Target, thymidylate kinase from Alphaproteobacteria: MSGILITFEGGEGSGKTTQIQSLVKWLESEFSNTELVVTREPGGTEGAELIRDLLVRGASDRWQPITEALLMSASRHEHIKNVIEPALAQNKIVISDRFFDSTTIYQGIVGGVDAQAVATLTKLACGNVIPDLTFLMDMDAKVGLARAGNRDDDETRFEEKGLSFHQKVRDAFLKLAHMNENRFVIVDATKTTSEIADIIRNKVATLVAMKDAG

Starting nanobody (VHH), numbered sequentially rather than by an antibody scheme: EVQLVESGGGVVQPGRSLRLSCAASGFTFREYFMHWVRQAPGKGLEWIGNIQDEGDTDYNPSLKSLVTISRDDSTNTLYLQMNSLRAEDTAIYYCARQAFAYVVGGNPLEYLDRWGKGTLVTVSS

Predicted complex (target, then binder):
Amino acid sequence: MSGILITFEGGEGSGKTTQIQSLVKWLESEFSNTELVVTREPGGTEGAELIRDLLVRGASDRWQPITEALLMSASRHEHIKNVIEPALAQNKIVISDRFFDSTTIYQGIVGGVDAQAVATLTKLACGNVIPDLTFLMDMDAKVGLARAGNRDDDETRFEEKGLSFHQKVRDAFLKLAHMNENRFVIVDATKTTSEIADIIRNKVATLVAMKDAG
Amino acid sequence: EVQLVESGGGVVQPGRSLRLSCAASGFTFREYFMHWVRQAPGKGLEWIGNIQDEGDTDYNPSLKSLVTISRDDSTNTLYLQMNSLRAEDTAIYYCARQAFAYVVGGNPLEYLDRWGKGTLVTVSS
């Protein structure tokens, strides 16, 4: 595959959106001949956005864990087939706010869905598509929830699961990243926006250089 | 059903200020970047600016000193503050939502998947 897939992972309020936009502006200036696709999960297509709505609205216990994993994987498959795969086949850089690592953590390790079931769902949804680089925006769960808080709409299912849940999410992400150091870059999300952006830009510049050398 | 309803338009004298509102419903407003766009009589669409889900703004350089975009996620409302209005600011003003997935390009209008019907602002003496 000649395209590049970059993903951003992390708990709520960790600054993924801000850093994605900073990376996009920098890539436009430094690699003006390369097309960029910005997207997010769950969602990214009309159908996947309908599935997102089912996932993010309602009571925190609305879904059985396996149902949640199935819905996430269905959204991801639509997103892969209609957005990510076509973009990668056209040698674009795809930047996604969350990808299959989120399901490994939220539905799998923390949510209790069997690891083999999650792996099977990921294979069905994604085929051979694996991120070239994943940034884990790591932040203390209490700080992240405070940044994400003050929302009063009905789409807070995951944010309302409490501090203990979000601490488990953070710990699980860190463990996954340490087991996959060839793909993951752990970023201290409490640093300044500029410091974080520089770390991300250096890693992405190296990745792009490696892809161009081939 | 996604709905974006602009209000606050009308006739205003040159040099005055005006604040437009956009009431959003049918989607999770706080998760989307939101935009203002205008269309003067007989002209094409002109992007005014956007506001990110966490509040950062970006503006058309030619309008940056004249406008401020803000949002209130507790009321699902987008705002456009316009100052020192001129006759050339007469336009239909649209509220628009940014799509989840898009190809990055130089024209922000290509990112917008849902639009309001617009509100007319007439600047005249």
């Amino acid at each position: 595959m000649s395209g590049i897939l970059i993903t951003f992972e992390g708990g709520e309020g960790s600054g993924k959106t801000t850093q994605i936009q900073s990376l996009v502006k920098w890539l436009e200036s430094e690699f003006s001949n390369t097309e960029l696709v910005v997207t997010r999960e769950p969602g990214g297509t009309e159908g996947a956005e309908l599935i997102r709505d089912l996932l993010v609205r309602g009571a925190s216990d609305r879904w059985q864990p396996i149902t949640e994993a199935l819905l996430m994987s269905a959204s991801r498959h639509e997103h892969i087939k209609n957005v990510i795969e076509p973009a990668l086949a056209q040698n674009k850089i795809v930047i996604s706010d969350r990808f299959f690592d989120s399901t490994t953590i939220y539905q799998g390790i923390v949510g209790g869905v069997d690891a083999q079931a999650v792996a099977t769902l990921t294979k069905l949804a994604c085929g051979n598509v694996i991120p070239d680089l994943t940034f884990l925006m790591d932040m203390d769960a209490k700080v992240g929830l405070a940044r994400a808080g003050n929302r009063d709409d009905d789409e807070t299912r995951f944010e309302e699961k409490g501090l203990s849940f979000h601490q488990k999410v953070r710990d699980a992400f860190l463990k996954l990243a340490h087991m996959n150091e060839n793909r993951f870059v752990i970023v201290d999300a409490t640093k300044t926006t500029s410091e974080i952006a520089d770390i991300i830009r250096n890693k992405v510049a190296t990745l792009v250089a490696m892809k161009d050398a081939g | 059903e996604v709905q974006l309803v602009e209000s606050g338009g009308g006739v205003v004298q040159p040099g005055r200020s005006l604040r437009l509102s956009c009431a959003a419903s049918g989607f999770t407003f706080r998760e989307y970047f939101m935009h203002w766009v205008r269309q003067a009589p007989g002209k094409g669409l002109e992007w005014i600016g956007n506001i990110q889900d966490e509040g950062d703004t970006d503006y058309n350089p030619s309008l940056k000193s004249l406008v401020t975009i803000s949002r209130d996620d507790s009321t699902n409302t987008l705002y456009l503050q316009m100052n020192s209005l001129r006759a050339e600011d007469t336009a239909i003003y649209y509220c628009a939502r940014q799509a989840f997935a898009y190809v990055v390009g130089g024209n922000p209008l290509e990112y917008l998947d849902r639009w309001g019907k617009g509100t007319l602002v007439t600047v005249s003496s």

All structures and binding effects described here were computed, and none was tested by experiment.

## Step 1: CDR3 aromatics

With F100->V/Y102->E, predicted affinity was lower than for the starting design, which remained the parent sequence. Binder F100 had rested against target R40, E49 and R52, while Y102 had packed against target V38 and shared a backbone hydrogen bond with it. The variant could not be placed reliably. Lost nonpolar surface may have mattered, but neither edit was tested alone.

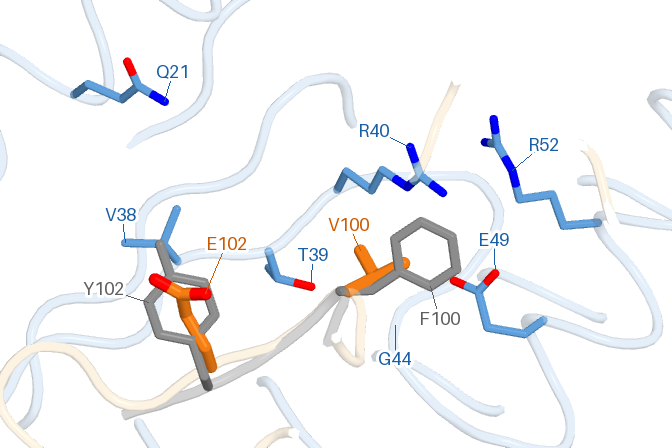
F100->V/Y102->E, with old side chains in gray, new ones in orange, and target residues including V38, R40, E49 and R52 in blue. Throughout, dashed lines are the polar contacts of just the one model drawn; the description keeps to bonds found in a majority of the models.

## Step 2: Positions 56 and 104

D56->L/V104->I brought computed binding down. Binder D56 had only grazed target T18, whereas V104 had nestled against target V24, E28 and L36, with a backbone hydrogen bond to L36. Isoleucine's extra carbon may have crowded that site, although the modeled complex was too uncertain to show it.

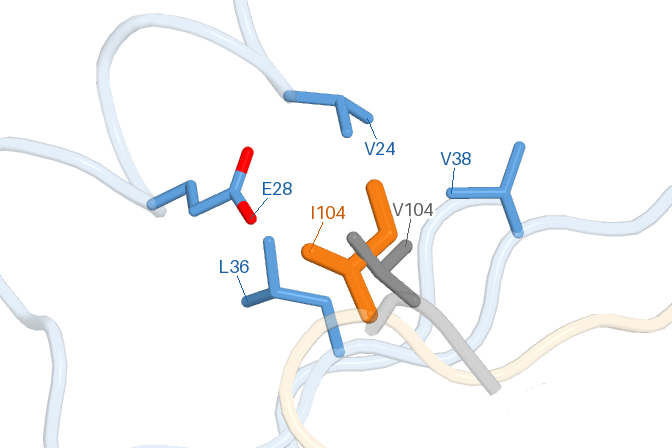
V104->I beside target V24, E28, L36 and V38.

## Step 3: Positions 26 and 104

G26->L/V104->I also lowered predicted affinity. Binder G26 had sat at the edge of the interface, near target R57, and the variant had no dependable placement. A second loss involving I104 cast suspicion on that residue, though replacing a flexible glycine could have carried its own cost.

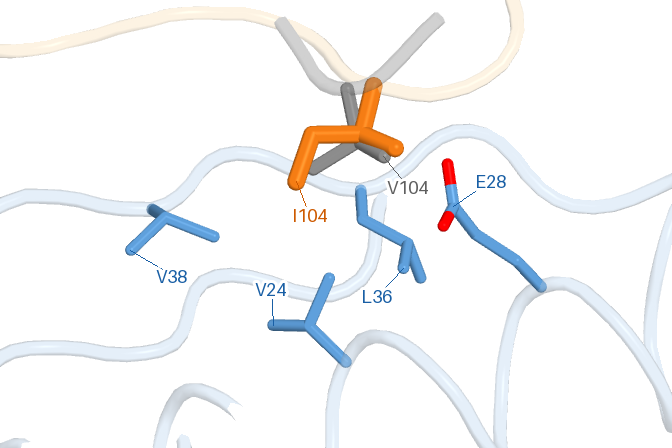
V104->I and the surrounding target residues V24, E28, L36 and V38.

## Step 4: Positions 100 and 102

After F100->L/Y102->I, computed binding went up, and the variant became the parent sequence. Binder L100 still packed against target R40 and E49, though not R52. I102 kept the backbone bond to target V38 without the tyrosine's packing. Elsewhere, binder T28 gained a hydrogen bond to target D53, and binder E31 settled against target R52. Smaller aliphatic side chains may have seated the loop better, but the credit belonged to the pair.

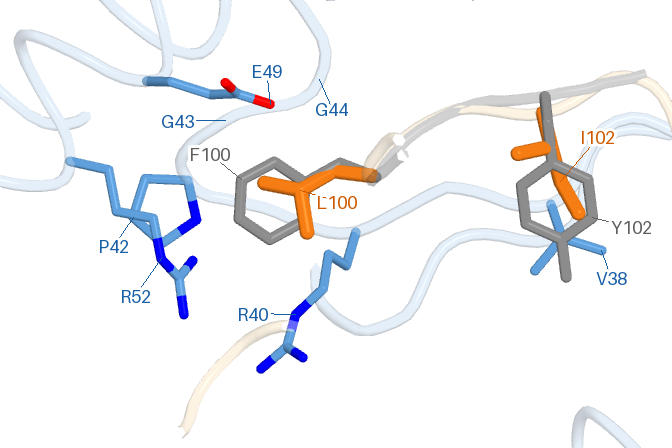
F100->L/Y102->I near target V38, R40, E49 and R52.

## Step 5: Positions 31 and 52

E31->G/Q52->N made predicted affinity much lower. Binder E31 had formed salt bridges with target R40 and R52, while binder Q52 had only brushed target T17, T18 and Q21. No trustworthy complex emerged. Removing the carboxylate that paired with the arginines seemed the likelier cause.

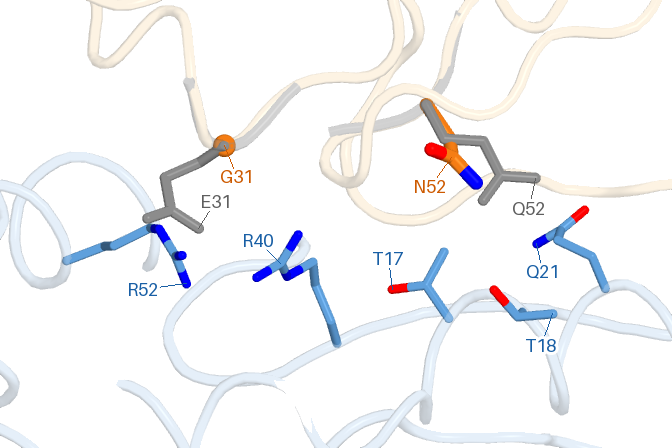
E31->G/Q52->N laid onto the parent sequence's pose, with target T17, T18, Q21, R40 and R52.

## Step 6: Position 102

The single edit I102->F sent computed binding sharply down. Binder I102 had been hydrogen-bonded to target V38 through its backbone, and the variant's binding mode was unresolved. A rigid ring may have disturbed that pairing. The starting design had accommodated tyrosine here, however, so any such effect probably depended on the particular ring or its neighbors.

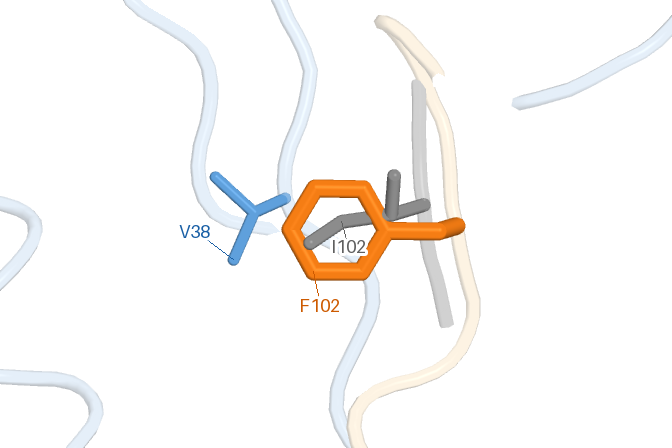
I102->F next to target V38.

## Step 7: Two arginines

R30->Y/R97->K raised predicted affinity, and both edits entered the parent sequence. Binder R30 had formed salt bridges with target D153 and E159 and leaned on E155, whereas Y30 hardly reached D153. Binder K97 came just within reach of target E49, where R97 had made no stable contact. Binder L100 picked up packing against target R52, but T28 lost its bond to target D53, and E31 lost its bridge to target R40 and its packing against R52. These changes, mostly losses, did not explain the gain.

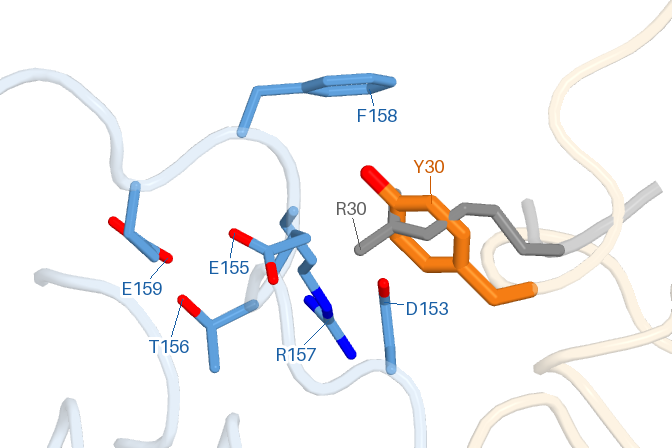
R30->Y beside target residues including D153, E155 and E159.

## Step 8: Positions 101 and 104

With A101->I/V104->I, computed binding fell steeply. Binder A101 had fitted against target T39, G44 and V83, and V104 against target V24, E28, L36 and V38. The new contacts could not be established. Enlarging both residues plausibly overfilled a snug stretch of the interface.

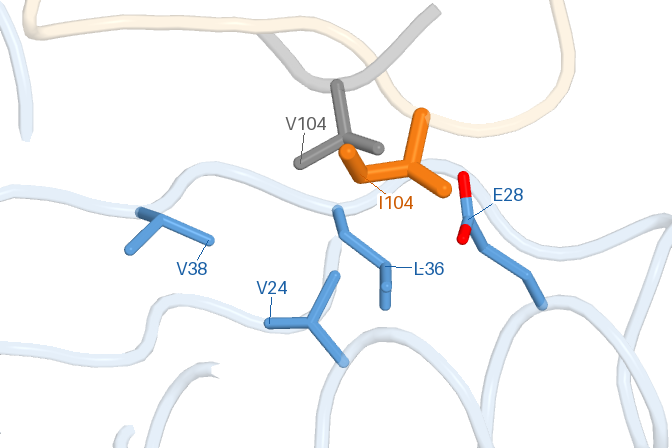
V104->I among target V24, E28, L36 and V38.

## Step 9: Positions 30 and 105

Y30->R/G105->K gave a higher predicted affinity and was carried forward. Binder Y30 had skimmed target D153, while the restored R30 held no consistent contact, nor did either residue at position 105. Binder E31 regained packing against target R52, and V104 lost its packing against target V38. The contacts left the improvement unexplained, but the new parent sequence had not needed the tyrosine from step 7.

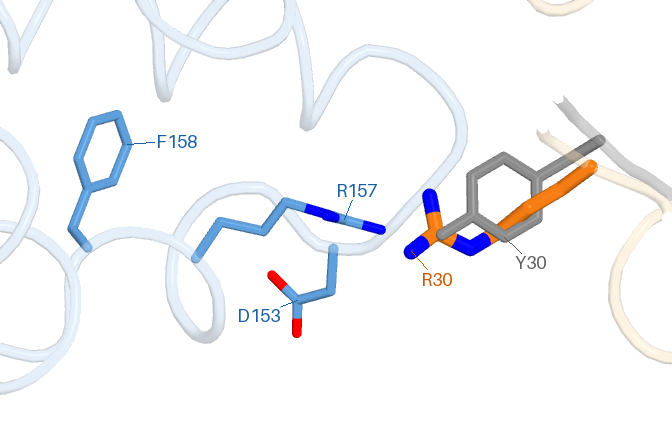
Y30->R with target D153, R157 and F158.

## Step 10: Position 28

T28->S left computed binding about the same, so the parent sequence kept threonine. Binder T28 had lain against target V56, whereas S28 packed against target E155 and hydrogen-bonded to it. Binder R30 gained contact with target R151 and E31 recovered its bridge to target R40, while L100 lost its packing against target R52. The exchanges may have canceled out.

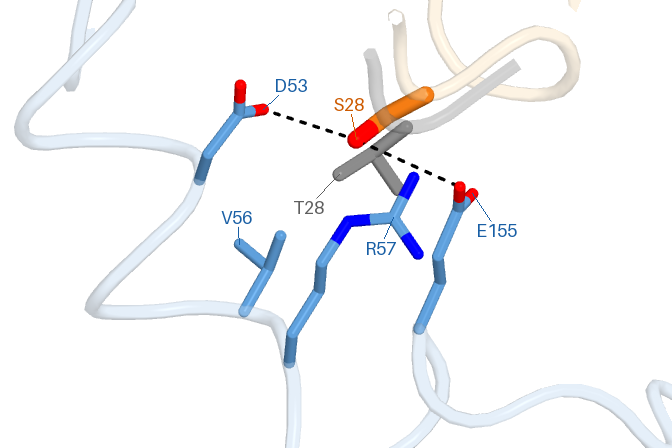
T28->S near target D53, V56, R57 and E155.

## Step 11: Positions 27 and 100

For F27->E/L100->Q, predicted affinity was far lower. Binder F27 had made only glancing contact with target D53 and R57, and L100 had packed against target E49 and R52. The variant's orientation was uncertain. Glutamine may have suited the nonpolar stems of those charged residues less well, or losing F27 may have unsettled CDR1.

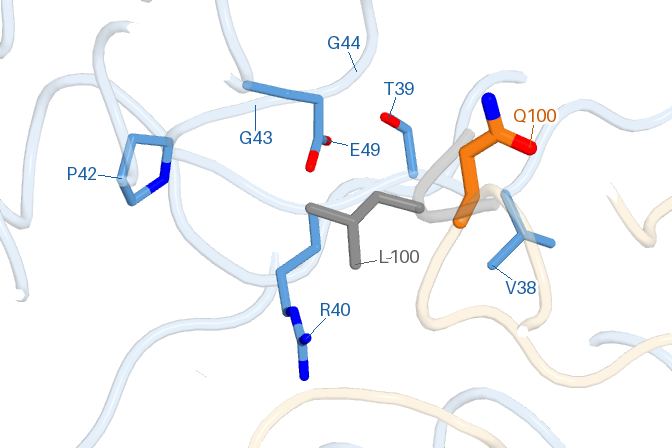
L100->Q laid onto the parent sequence's pose, near target R40, G44 and E49.

## Step 12: Position 100

On its own, L100->I took computed binding down. Binder L100 had contacted target E49 and R52, whereas I100 packed against target R40, G44 and E49. Because the two side chains share size and nonpolar character, the result pointed to shape, with branching next to the backbone apparently fitting less well.

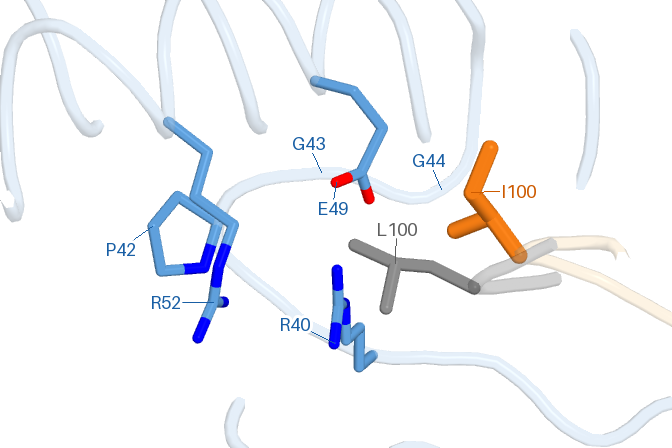
L100->I among target residues including R40, G44, E49 and R52.

## Step 13: Positions 32 and 103

Y32->L/V103->Y lowered predicted affinity greatly. Binder Y32 had hydrogen-bonded to target E49, and V103 had lightly touched target E35, L36 and V37. Modeling gave no convincing arrangement for the variant. Either the lost hydroxyl or a bulky ring between the backbone-bonded binder residues 102 and 104 could have been responsible.

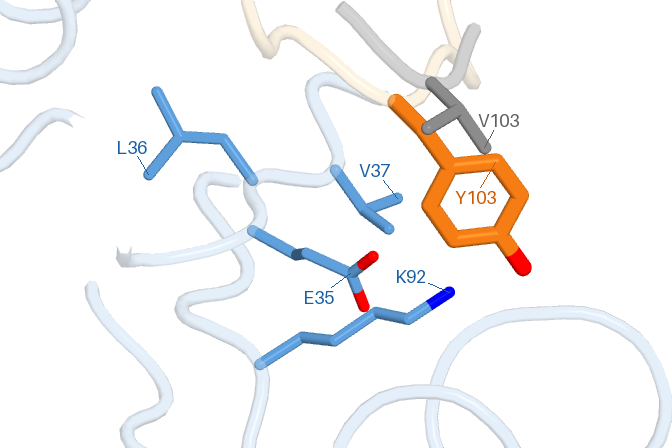
V103->Y beside target E35, L36, V37 and K92.

## Step 14: Positions 100 and 102

Following L100->E/I102->Y, computed binding went far down. In the parent sequence, L100 had rested on target E49 and R52, and I102 had paired with the backbone of target V38. No reliable contacts could be read for the variant. Glutamate may have been repelled by target E49, and the tyrosine may have repeated the difficulty seen with phenylalanine in step 6.

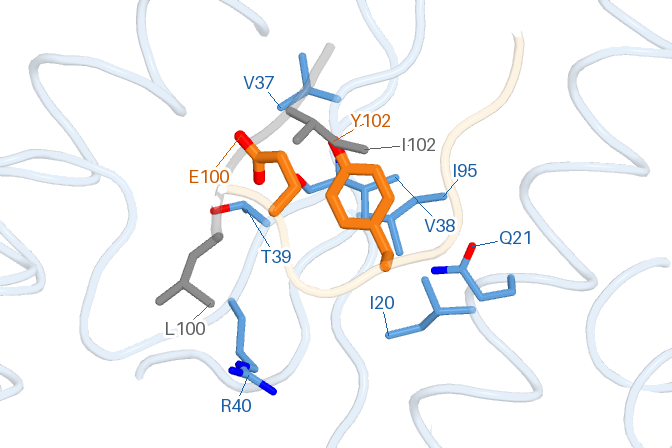
L100->E/I102->Y laid onto the parent sequence's pose, with target residues including Q21, V38, T39 and R40.

## Step 15: Positions 56 and 100

D56->N/L100->H produced a much lower predicted affinity and no well-defined complex. Binder D56 had by then formed a hydrogen bond to target T18, and L100 had lain against target E49 and R52. Since asparagine can still hydrogen-bond, the polar ring at position 100 was the stronger suspect, though it was not tested alone.

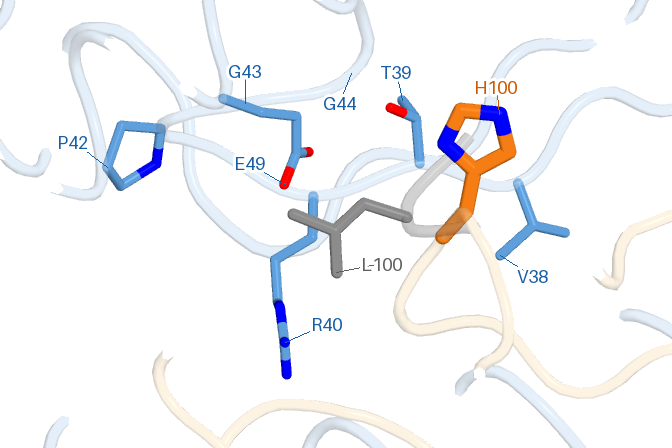
L100->H laid onto the parent sequence's pose, beside target R40, G44 and E49.

## Step 16: Position 29

With F29->L, computed binding went up, and the edit was kept. Neither residue touched the target consistently. Binder D53 gained packing against target R40 but approached the like-charged target D97, and I102 gained packing against target V38. Binder T28 and E31 lost packing against target V56 and R52, respectively. The benefit was probably indirect, perhaps through a change in the shape of CDR1.

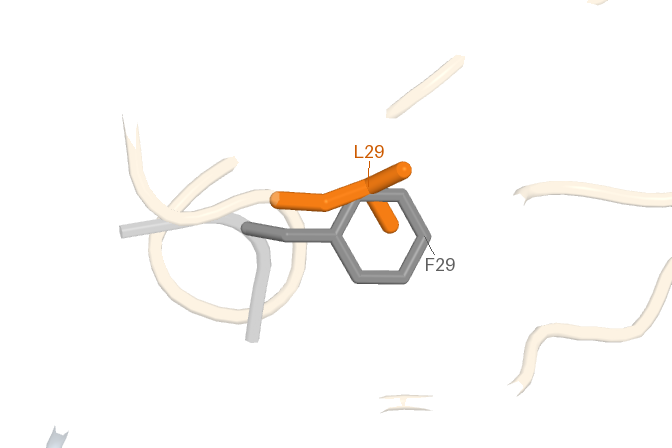
F29->L, with no target residue close enough to be drawn.

## Final design

The best design came from step 16: EVQLVESGGGVVQPGRSLRLSCAASGFTLREYFMHWVRQAPGKGLEWIGNIQDEGDTDYNPSLKSLVTISRDDSTNTLYLQMNSLRAEDTAIYYCAKQALAIVVKGNPLEYLDRWGKGTLVTVSS

It carried F29->L/R97->K/F100->L/Y102->I/G105->K. Its predicted affinity was far higher than that of the starting design, and its interface was modeled with moderate confidence.

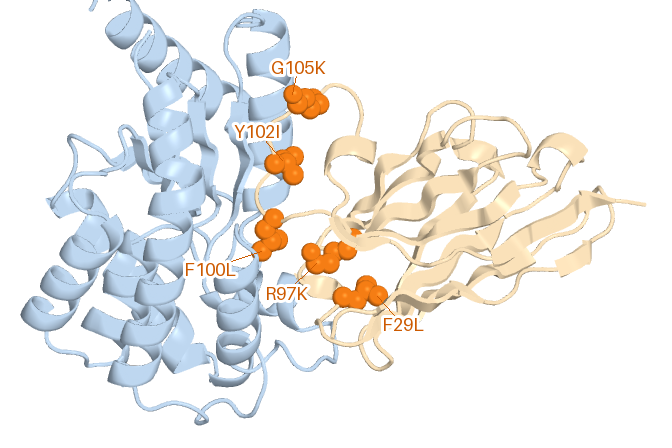
The final complex, with the target in pale blue, the binder in pale orange, and side chains that differ from the start as orange spheres.

## What the predictions favored

The predictions favored a compact, nonpolar stretch of CDR3 running along a target strand, with binder I102 and V104 forming backbone hydrogen bonds to target V38 and L36. Isoleucine far outperformed phenylalanine at binder position 102. At position 100, leucine packed against target E49 and R52 and did better than isoleucine. The small binder A101 fitted against target G44 and V83, and V104 covered target V24, E28 and L36.

Around that core, the favored design offered complementary charges. In the final model, binder E31 and D53 formed salt bridges with target R52 and R40, respectively, and binder K97 and K105 did so with target E49 and E35, although neither lysine was tested alone. Binder F33 packed against target T17 and Q21, while binder Q52 and D53 added hydrogen bonds to the same helix. Leucine was preferred to phenylalanine at binder position 29, even without a stable target contact.

The predictions also argued against polar or charged side chains at binder position 100, extra bulk at 101, 103 or 104, and removal of E31 or Y32. Those warnings were less certain, because each rested on paired edits.